# Fitting a nanobody to the surface of a FeoA domain

Burying an exposed hydrophobic patch means also accommodating the charges and backbone groups around it. The site here, on a FeoA domain protein from Eubacterium, poses that problem: its strands and loops mix greasy side chains with basic ones and glycines.

Target sequence: MKKLPLSCVPIGAVGFVDCVADISSKKRLVEMGFTKKARVIPLHISPGGDPVAYFVKGVVIAVRHEDAENILVTIGEE

Starting binder, a 113-residue nanobody: DVQLVESGGGLVQPGGSLRLSCAASESNFSRKDMAWYRQGPGEQRELVAVIFTDGGTEYADSVKGRFTISRDNAKNMVYLLMSNLRPEDTAVYYCNRLRGSPWGQGTQVTVSS

Modelled complex:
């Protein structure tokens, strides 16, 4: 399995949250659903390139690159 | 060259049920995560439910507990069983892959008394 920042997961690919880095926004990100093993799917990029909309635990959440790069995920290989 | 044909929509009363079907002409269908989307009048298309290749499912909060996505890989079919329908569920429903393009014509679901 390959580990990478959520910001590097391609649109439409499925990431599985491994952890959120210990940053000031960690608690809020975890409360929003970025918890271990949660499936996260990047759906689309806003005009201007940031933020990206992610589907997680039933909601679509806009996450800026600064936060997304601090969420580590794994992706399955095919 | 992917063709997606949605069907099963119609007019239904609040509290009613419908089962939507999607026929996909996709090679390696069993290896594709599939999803239902919907688009209300004047709105952006929104993700409703996802069924993953490992059998897992995810639902938008607005439909949890009322909708069930399923698939039949032998027939290249995806289904959406909709229960306890409400007027807010009125939309054109589309199926697609998660990285979806092209889109089918969709199937209209109208929930009205």

Numbering runs sequentially along each chain, without an antibody scheme. All structures and effects on binding described here are computed predictions, with nothing measured.

## 1. F52I

The binder's F52, in CDR2, rests against target V14, R39 and I41. Its replacement with isoleucine ranks lower than the starting design. The variant has no reliable predicted pose, perhaps because a short, branched side chain cannot cover what the flat ring does.

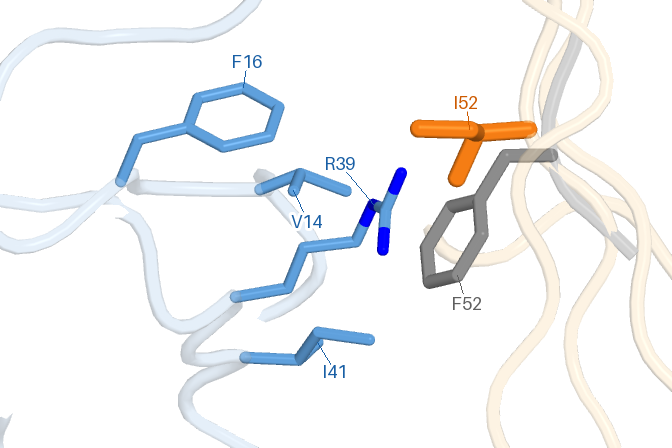
F52I near target V14, F16, R39 and I41, with the old side chain gray, the new one orange and target residues blue. These views use one predicted model apiece and draw its polar contacts as dashes; some don't hold up in repeat predictions, and the text doesn't count them.

## 2. R99L

In CDR3, R99 lies against target I11 and G12 and hydrogen-bonds to the I11 backbone. The calculation disfavors leucine here. The binder can no longer be placed with confidence, and the likely cost is the hydrogen bond, which a leucine side chain cannot make.

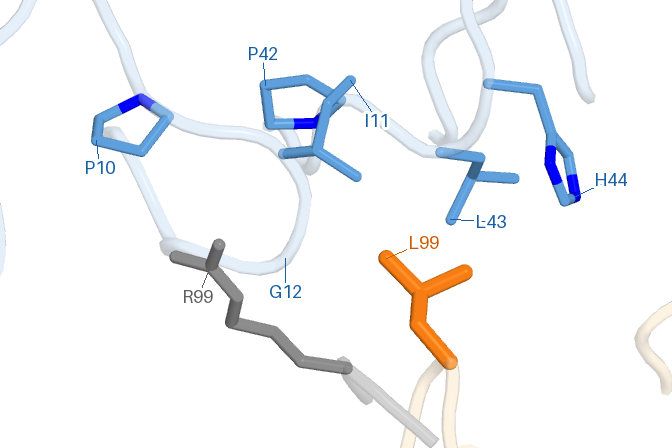
R99L near target P10, I11, G12, P42, L43 and H44.

## 3. R99N

Asparagine now replaces the arginine that reaches the backbone of target I11. This variant also ranks lower, and its pose is uncertain. Asparagine can donate hydrogen bonds, so polarity alone seems insufficient; arginine's length or charge probably matters too.

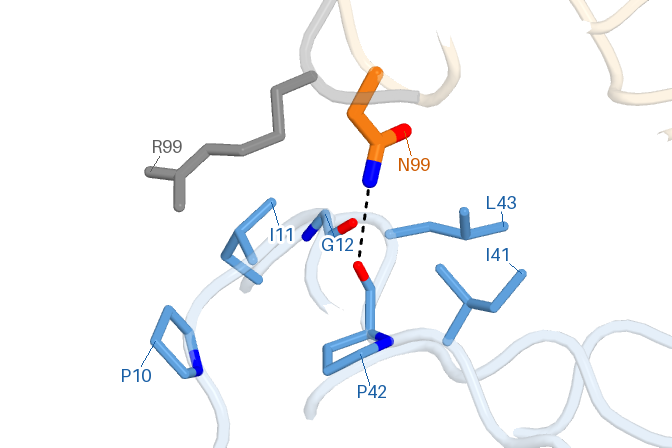
R99N near target P10, I11, G12, I41, P42 and L43.

## 4. Y59L

The binder's Y59, in CDR2, only grazes target F55 and G58. Leucine is favored by the calculation, and Y59L becomes the running best. L59 is just as peripheral, but binder V50 now meets target I41 and F55, and binder E58 also meets F55. The benefit looks indirect, as though the smaller side chain lets CDR2 settle against the target's strands.

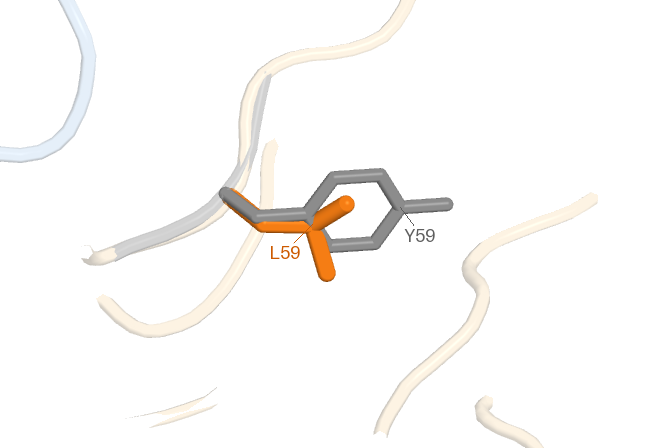
Y59L, with no target residue close enough to be drawn.

## 5. E58N

The binder's E58 contacts target F55 and K57 and hydrogen-bonds to the backbone of target G58. With asparagine, the variant ranks far below the running best. No dependable pose emerges. Shortening the side chain and removing its negative charge beside a lysine could both contribute.

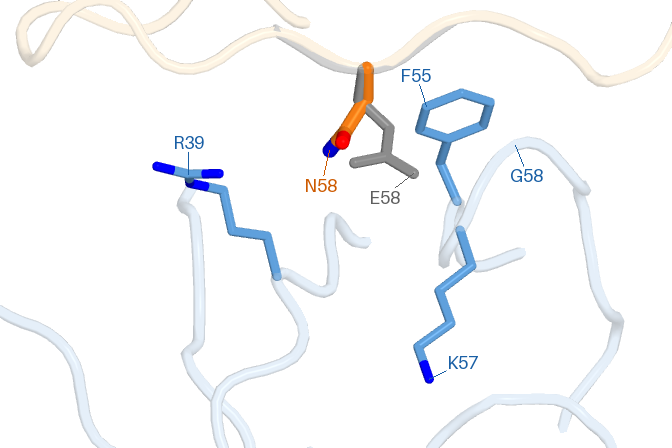
E58N laid onto the earlier design's pose, near target R39, F55, K57 and G58.

## 6. G56R

G56 in CDR2 has only a fleeting contact with target R39. Arginine is strongly disfavored, and the prediction fails to settle on a complex. A plausible reason is repulsion between the new positive charge and R39.

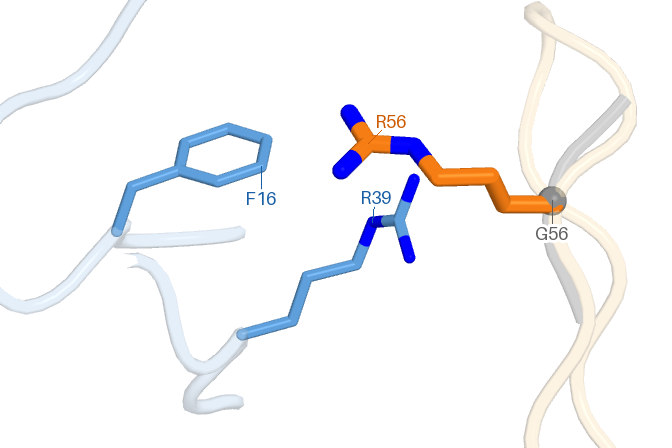
G56R laid onto the earlier design's pose, near target F16 and R39.

## 7. F52W

Tryptophan enlarges the binder ring that covers target V14, R39 and I41. The variant ranks about level with the running best and is not kept. W52 holds the same partners, and binder E58 gains contact with target G58. However, binder L47 loses target L43, and binder V50 loses target I41 and F55. The larger ring seems to fit at the expense of nearby packing.

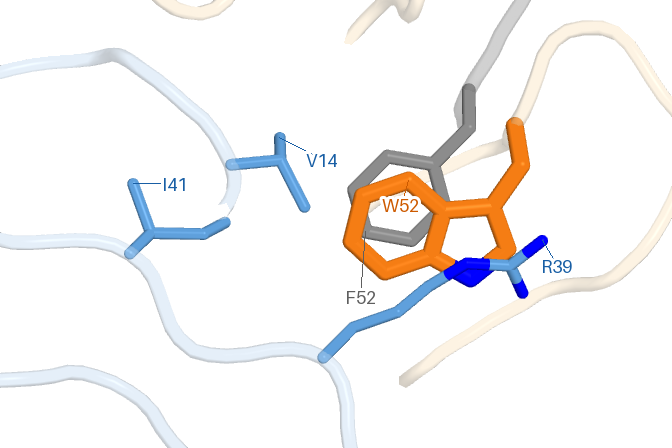
F52W near target V14, R39 and I41.

## 8. F52M

Methionine offers a flexible hydrophobic chain in place of the F52 ring against target V14, R39 and I41. It ranks far lower, with no trustworthy pose. Hydrophobicity is apparently not enough, and a rigid aromatic face may suit both the aliphatic residues and the arginine better.

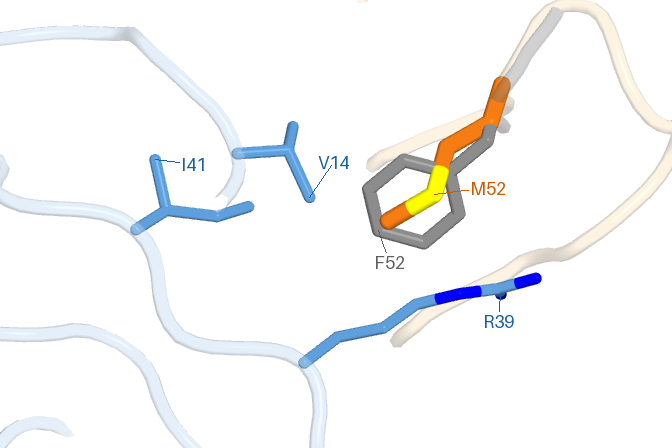
F52M near target V14, R39 and I41.

## 9. F52I

Isoleucine again replaces the ring over target V14, R39 and I41, this time in the design carrying Y59L. The calculation disfavors it strongly. The pose is once more unresolved, suggesting that the added CDR2 contacts cannot make up for the missing ring.

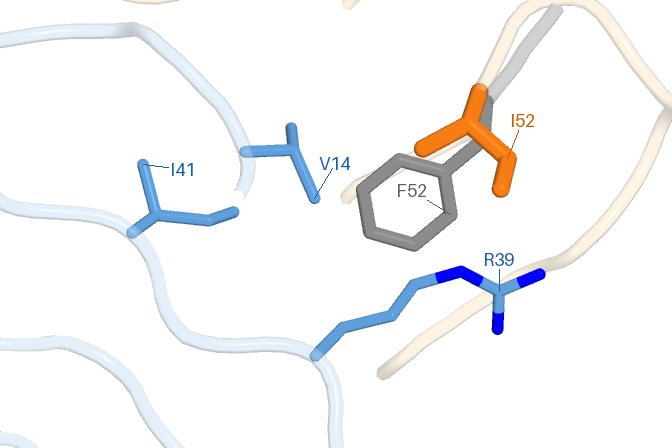
F52I laid onto the earlier design's pose, near target V14, R39 and I41.

## 10. G56D

Aspartate puts a negative charge where binder G56 brushes target R39. The ranking is essentially unchanged, so the running best stands. D56 lies against R39 and forms a salt bridge with it, but binder V50 loses target I41 and F55. The new ion pair and the lost packing may roughly cancel.

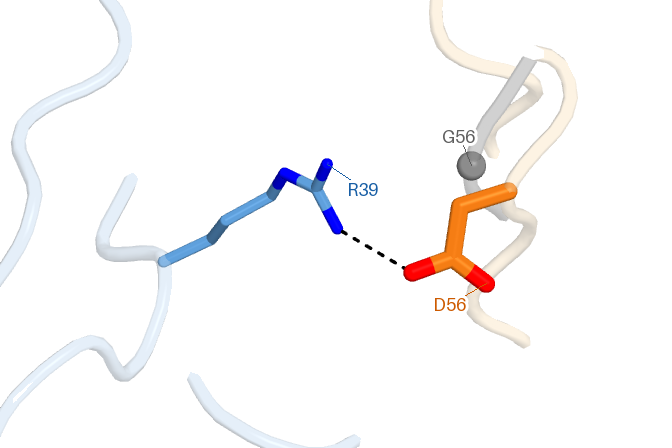
G56D beside target R39.

## 11. F52T

Threonine, small and partly polar, takes the place of the binder ring on target V14, R39 and I41. It ranks lower and yields no convincing pose. Like the other nonaromatic replacements, it presumably covers this patch poorly.

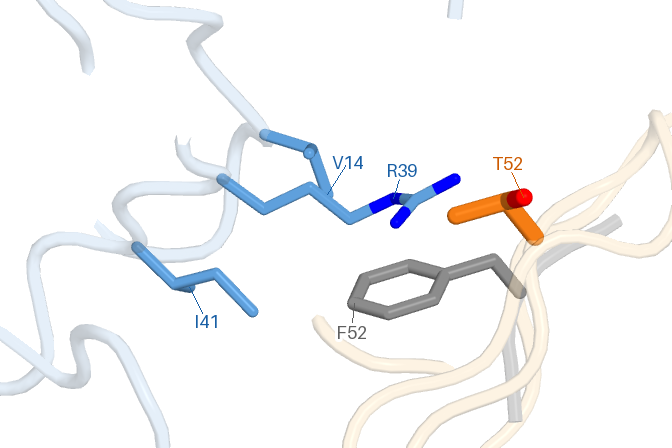
F52T near target V14, R39 and I41.

## 12. V50I

The binder's V50 sits against target I41 and F55, and isoleucine adds a single carbon. The replacement is disfavored. I50 keeps F55 but loses I41, while binder E58 loses both its contact with target K57 and its hydrogen bond to the target G58 backbone. Even this little extra bulk appears to shift CDR2 out of place.

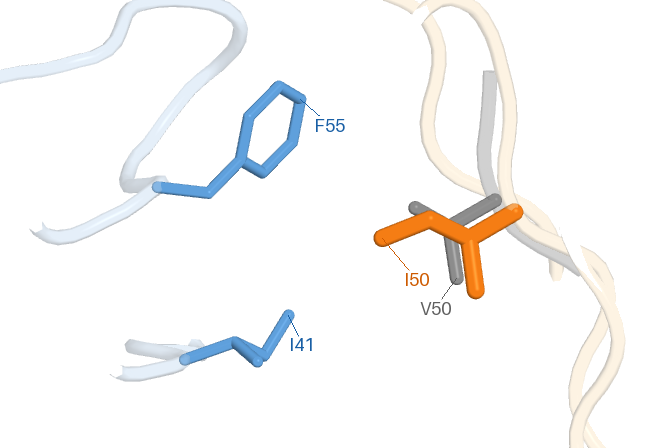
V50I near target I41 and F55.

## 13. D54W

D54 in CDR2 forms a salt bridge with target R39. The tryptophan variant ranks much lower, and its placement is unreliable. It removes the charge partner and adds a bulky ring at once, so either could be responsible.

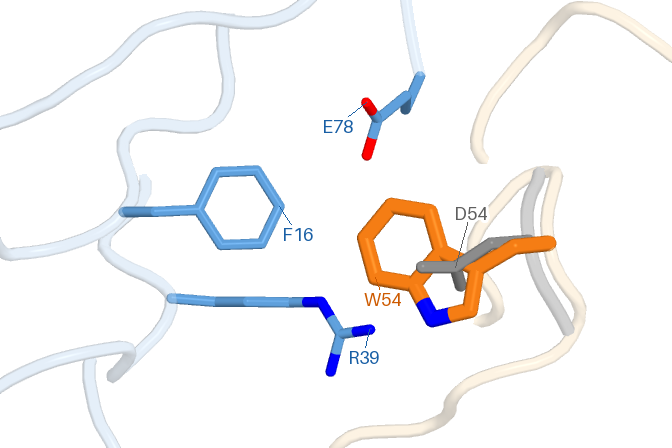
D54W laid onto the earlier design's pose, near target F16, R39 and E78.

## 14. G56E

Glutamate replaces the binder glycine that skims target R39. This variant ranks higher, and G56E joins Y59L in the running best. E56 lies along R39 without a defined salt bridge, and no contacts are lost elsewhere. Its extra length may bring negative charge near R39 without the disturbance to binder V50 seen with aspartate.

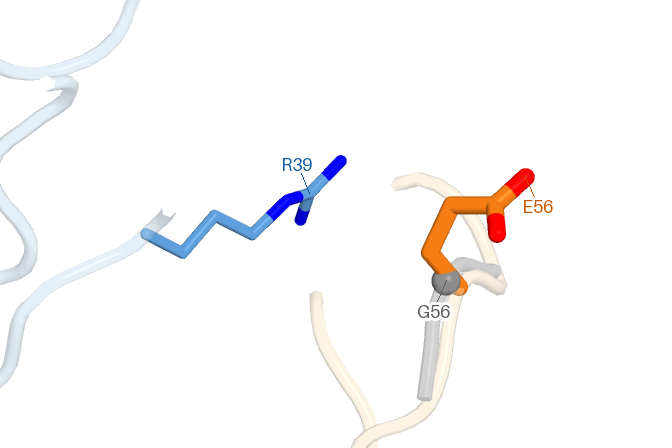
G56E beside target R39.

## 15. D33N

D33 in CDR1 makes only glancing contact with target V14. The calculation favors asparagine, and D33N is carried forward. N33 remains at the margin, lightly touching target V14, E77 and E78. With little change in size, the likely benefit is the removal of a negative charge near those glutamates.

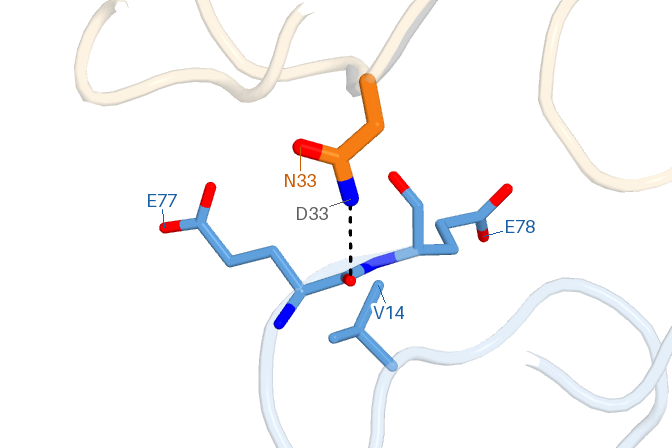
D33N near target V14, E77 and E78.

## 16. L98F

L98 in CDR3 nestles against target G12 and I41. Phenylalanine ranks far below the running best. Yet F98 keeps both partners and adds target L43, and binder K32 gains target E78. The contacts do not explain the drop, and show that touching more of the target need not improve a prediction.

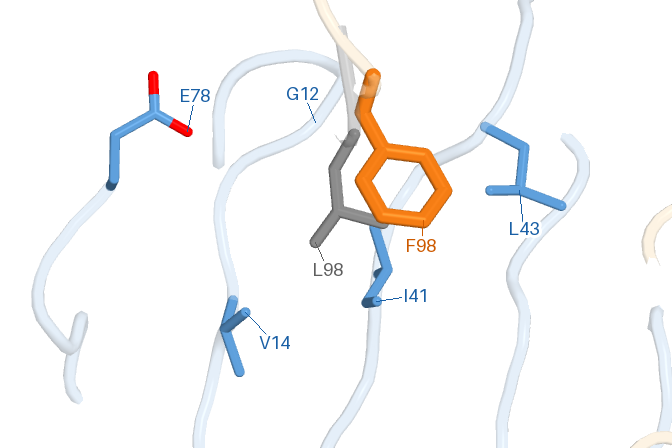
L98F near target G12, V14, I41, L43 and E78.

## 17. F52W

Tryptophan again replaces the ring on target V14, R39 and I41, now alongside Y59L/G56E/D33N. This time it is strongly disfavored. W52 keeps those partners and binder R99 gains target G12, but binder L47 again loses target L43, and binder V50 loses target I41 and F55. These same losses accompanied a neutral result earlier, so they cannot fully explain this one. Tolerance for the larger ring evidently depends on the surrounding sequence.

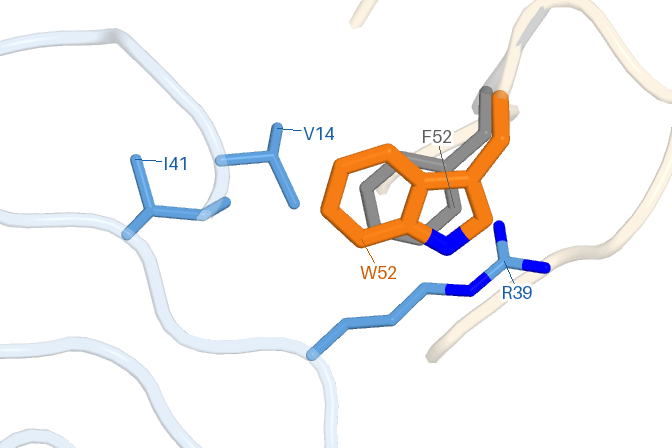
F52W near target V14, R39 and I41.

## 18. R97I

R97 in CDR3 makes marginal contact with target E78. The isoleucine variant ranks higher and becomes the running best. I97 has no lasting contact with the target, but binder R99 regains its hydrogen bond to the target I11 backbone, which had lapsed along the way, and lies against target G12 and A13. The β-branched residue may help shape CDR3 so that R99 reaches this loop.

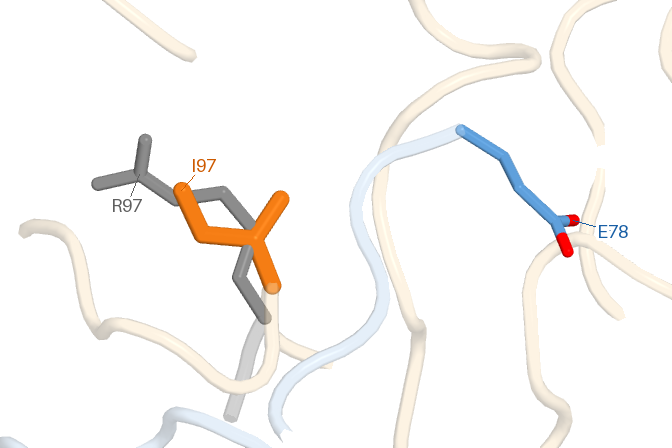
R97I near target E78.

## 19. G55D

The binder's G55, in CDR2, has no persistent contact with the target. Aspartate leaves the ranking about where it was and is not kept. D55 finds no steady partner either, so its charge probably has little to act on.

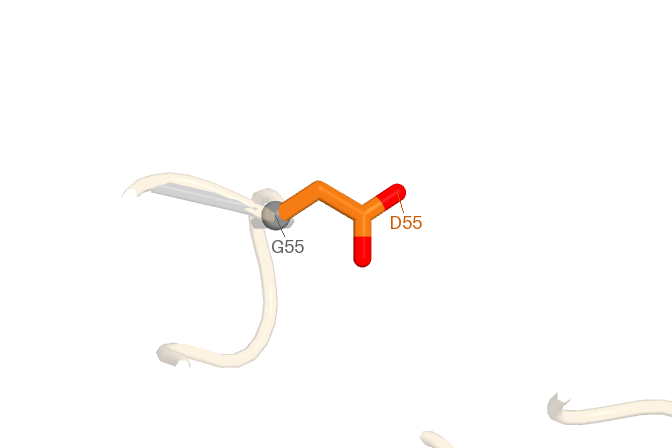
G55D, with no target residue close enough to be drawn.

## What this target wants from a binder

The best design overall carries D33N/G56E/Y59L/R97I. It ranks far above the start, and its interface is predicted with confidence.

Final sequence: DVQLVESGGGLVQPGGSLRLSCAASESNFSRKNMAWYRQGPGEQRELVAVIFTDGETELADSVKGRFTISRDNAKNMVYLLMSNLRPEDTAVYYCNILRGSPWGQGTQVTVSS

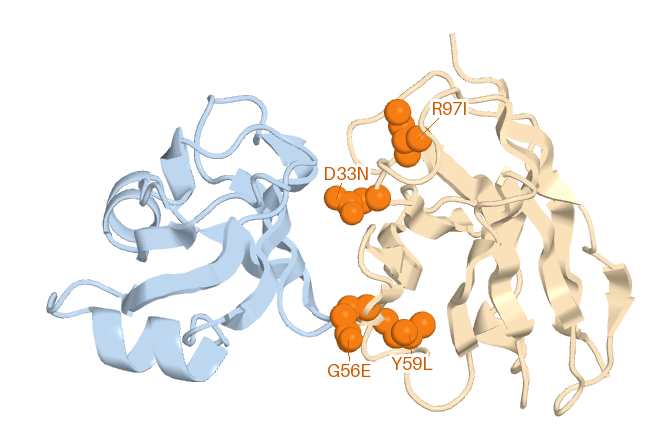
The final complex, with the target pale blue, the binder pale orange and side chains that differ from the start as orange spheres.

The predictions favor a closely fitted hydrophobic center. Binder position 52 needs an aromatic ring over target V14, R39 and I41, with phenylalanine the dependable choice. Valine at 50 and leucine at 98 both meet target I41, and enlarging either is disfavored. Framework L47 covers target L43 and F55, though it was never varied.

Around that center, the calculation favors acidic side chains near target R39: D54 for the salt bridge and E56 alongside. It prefers arginine at binder 99 to reach the target I11 backbone, and glutamate over asparagine at binder 58, although E58 is not among the final model's steady contacts. The untested framework residues D61 and K64 hydrogen-bond to the backbone of target G58 and K57, respectively.

At the rim, the predictions favor neutral N33 near the target's terminal glutamates, along with L59 and I97, which seem to act by positioning their neighbors. They argue against losing the ring at 52, adding bulk to the center or placing positive charge beside target R39, and suggest that a new contact is worth little if it displaces existing ones.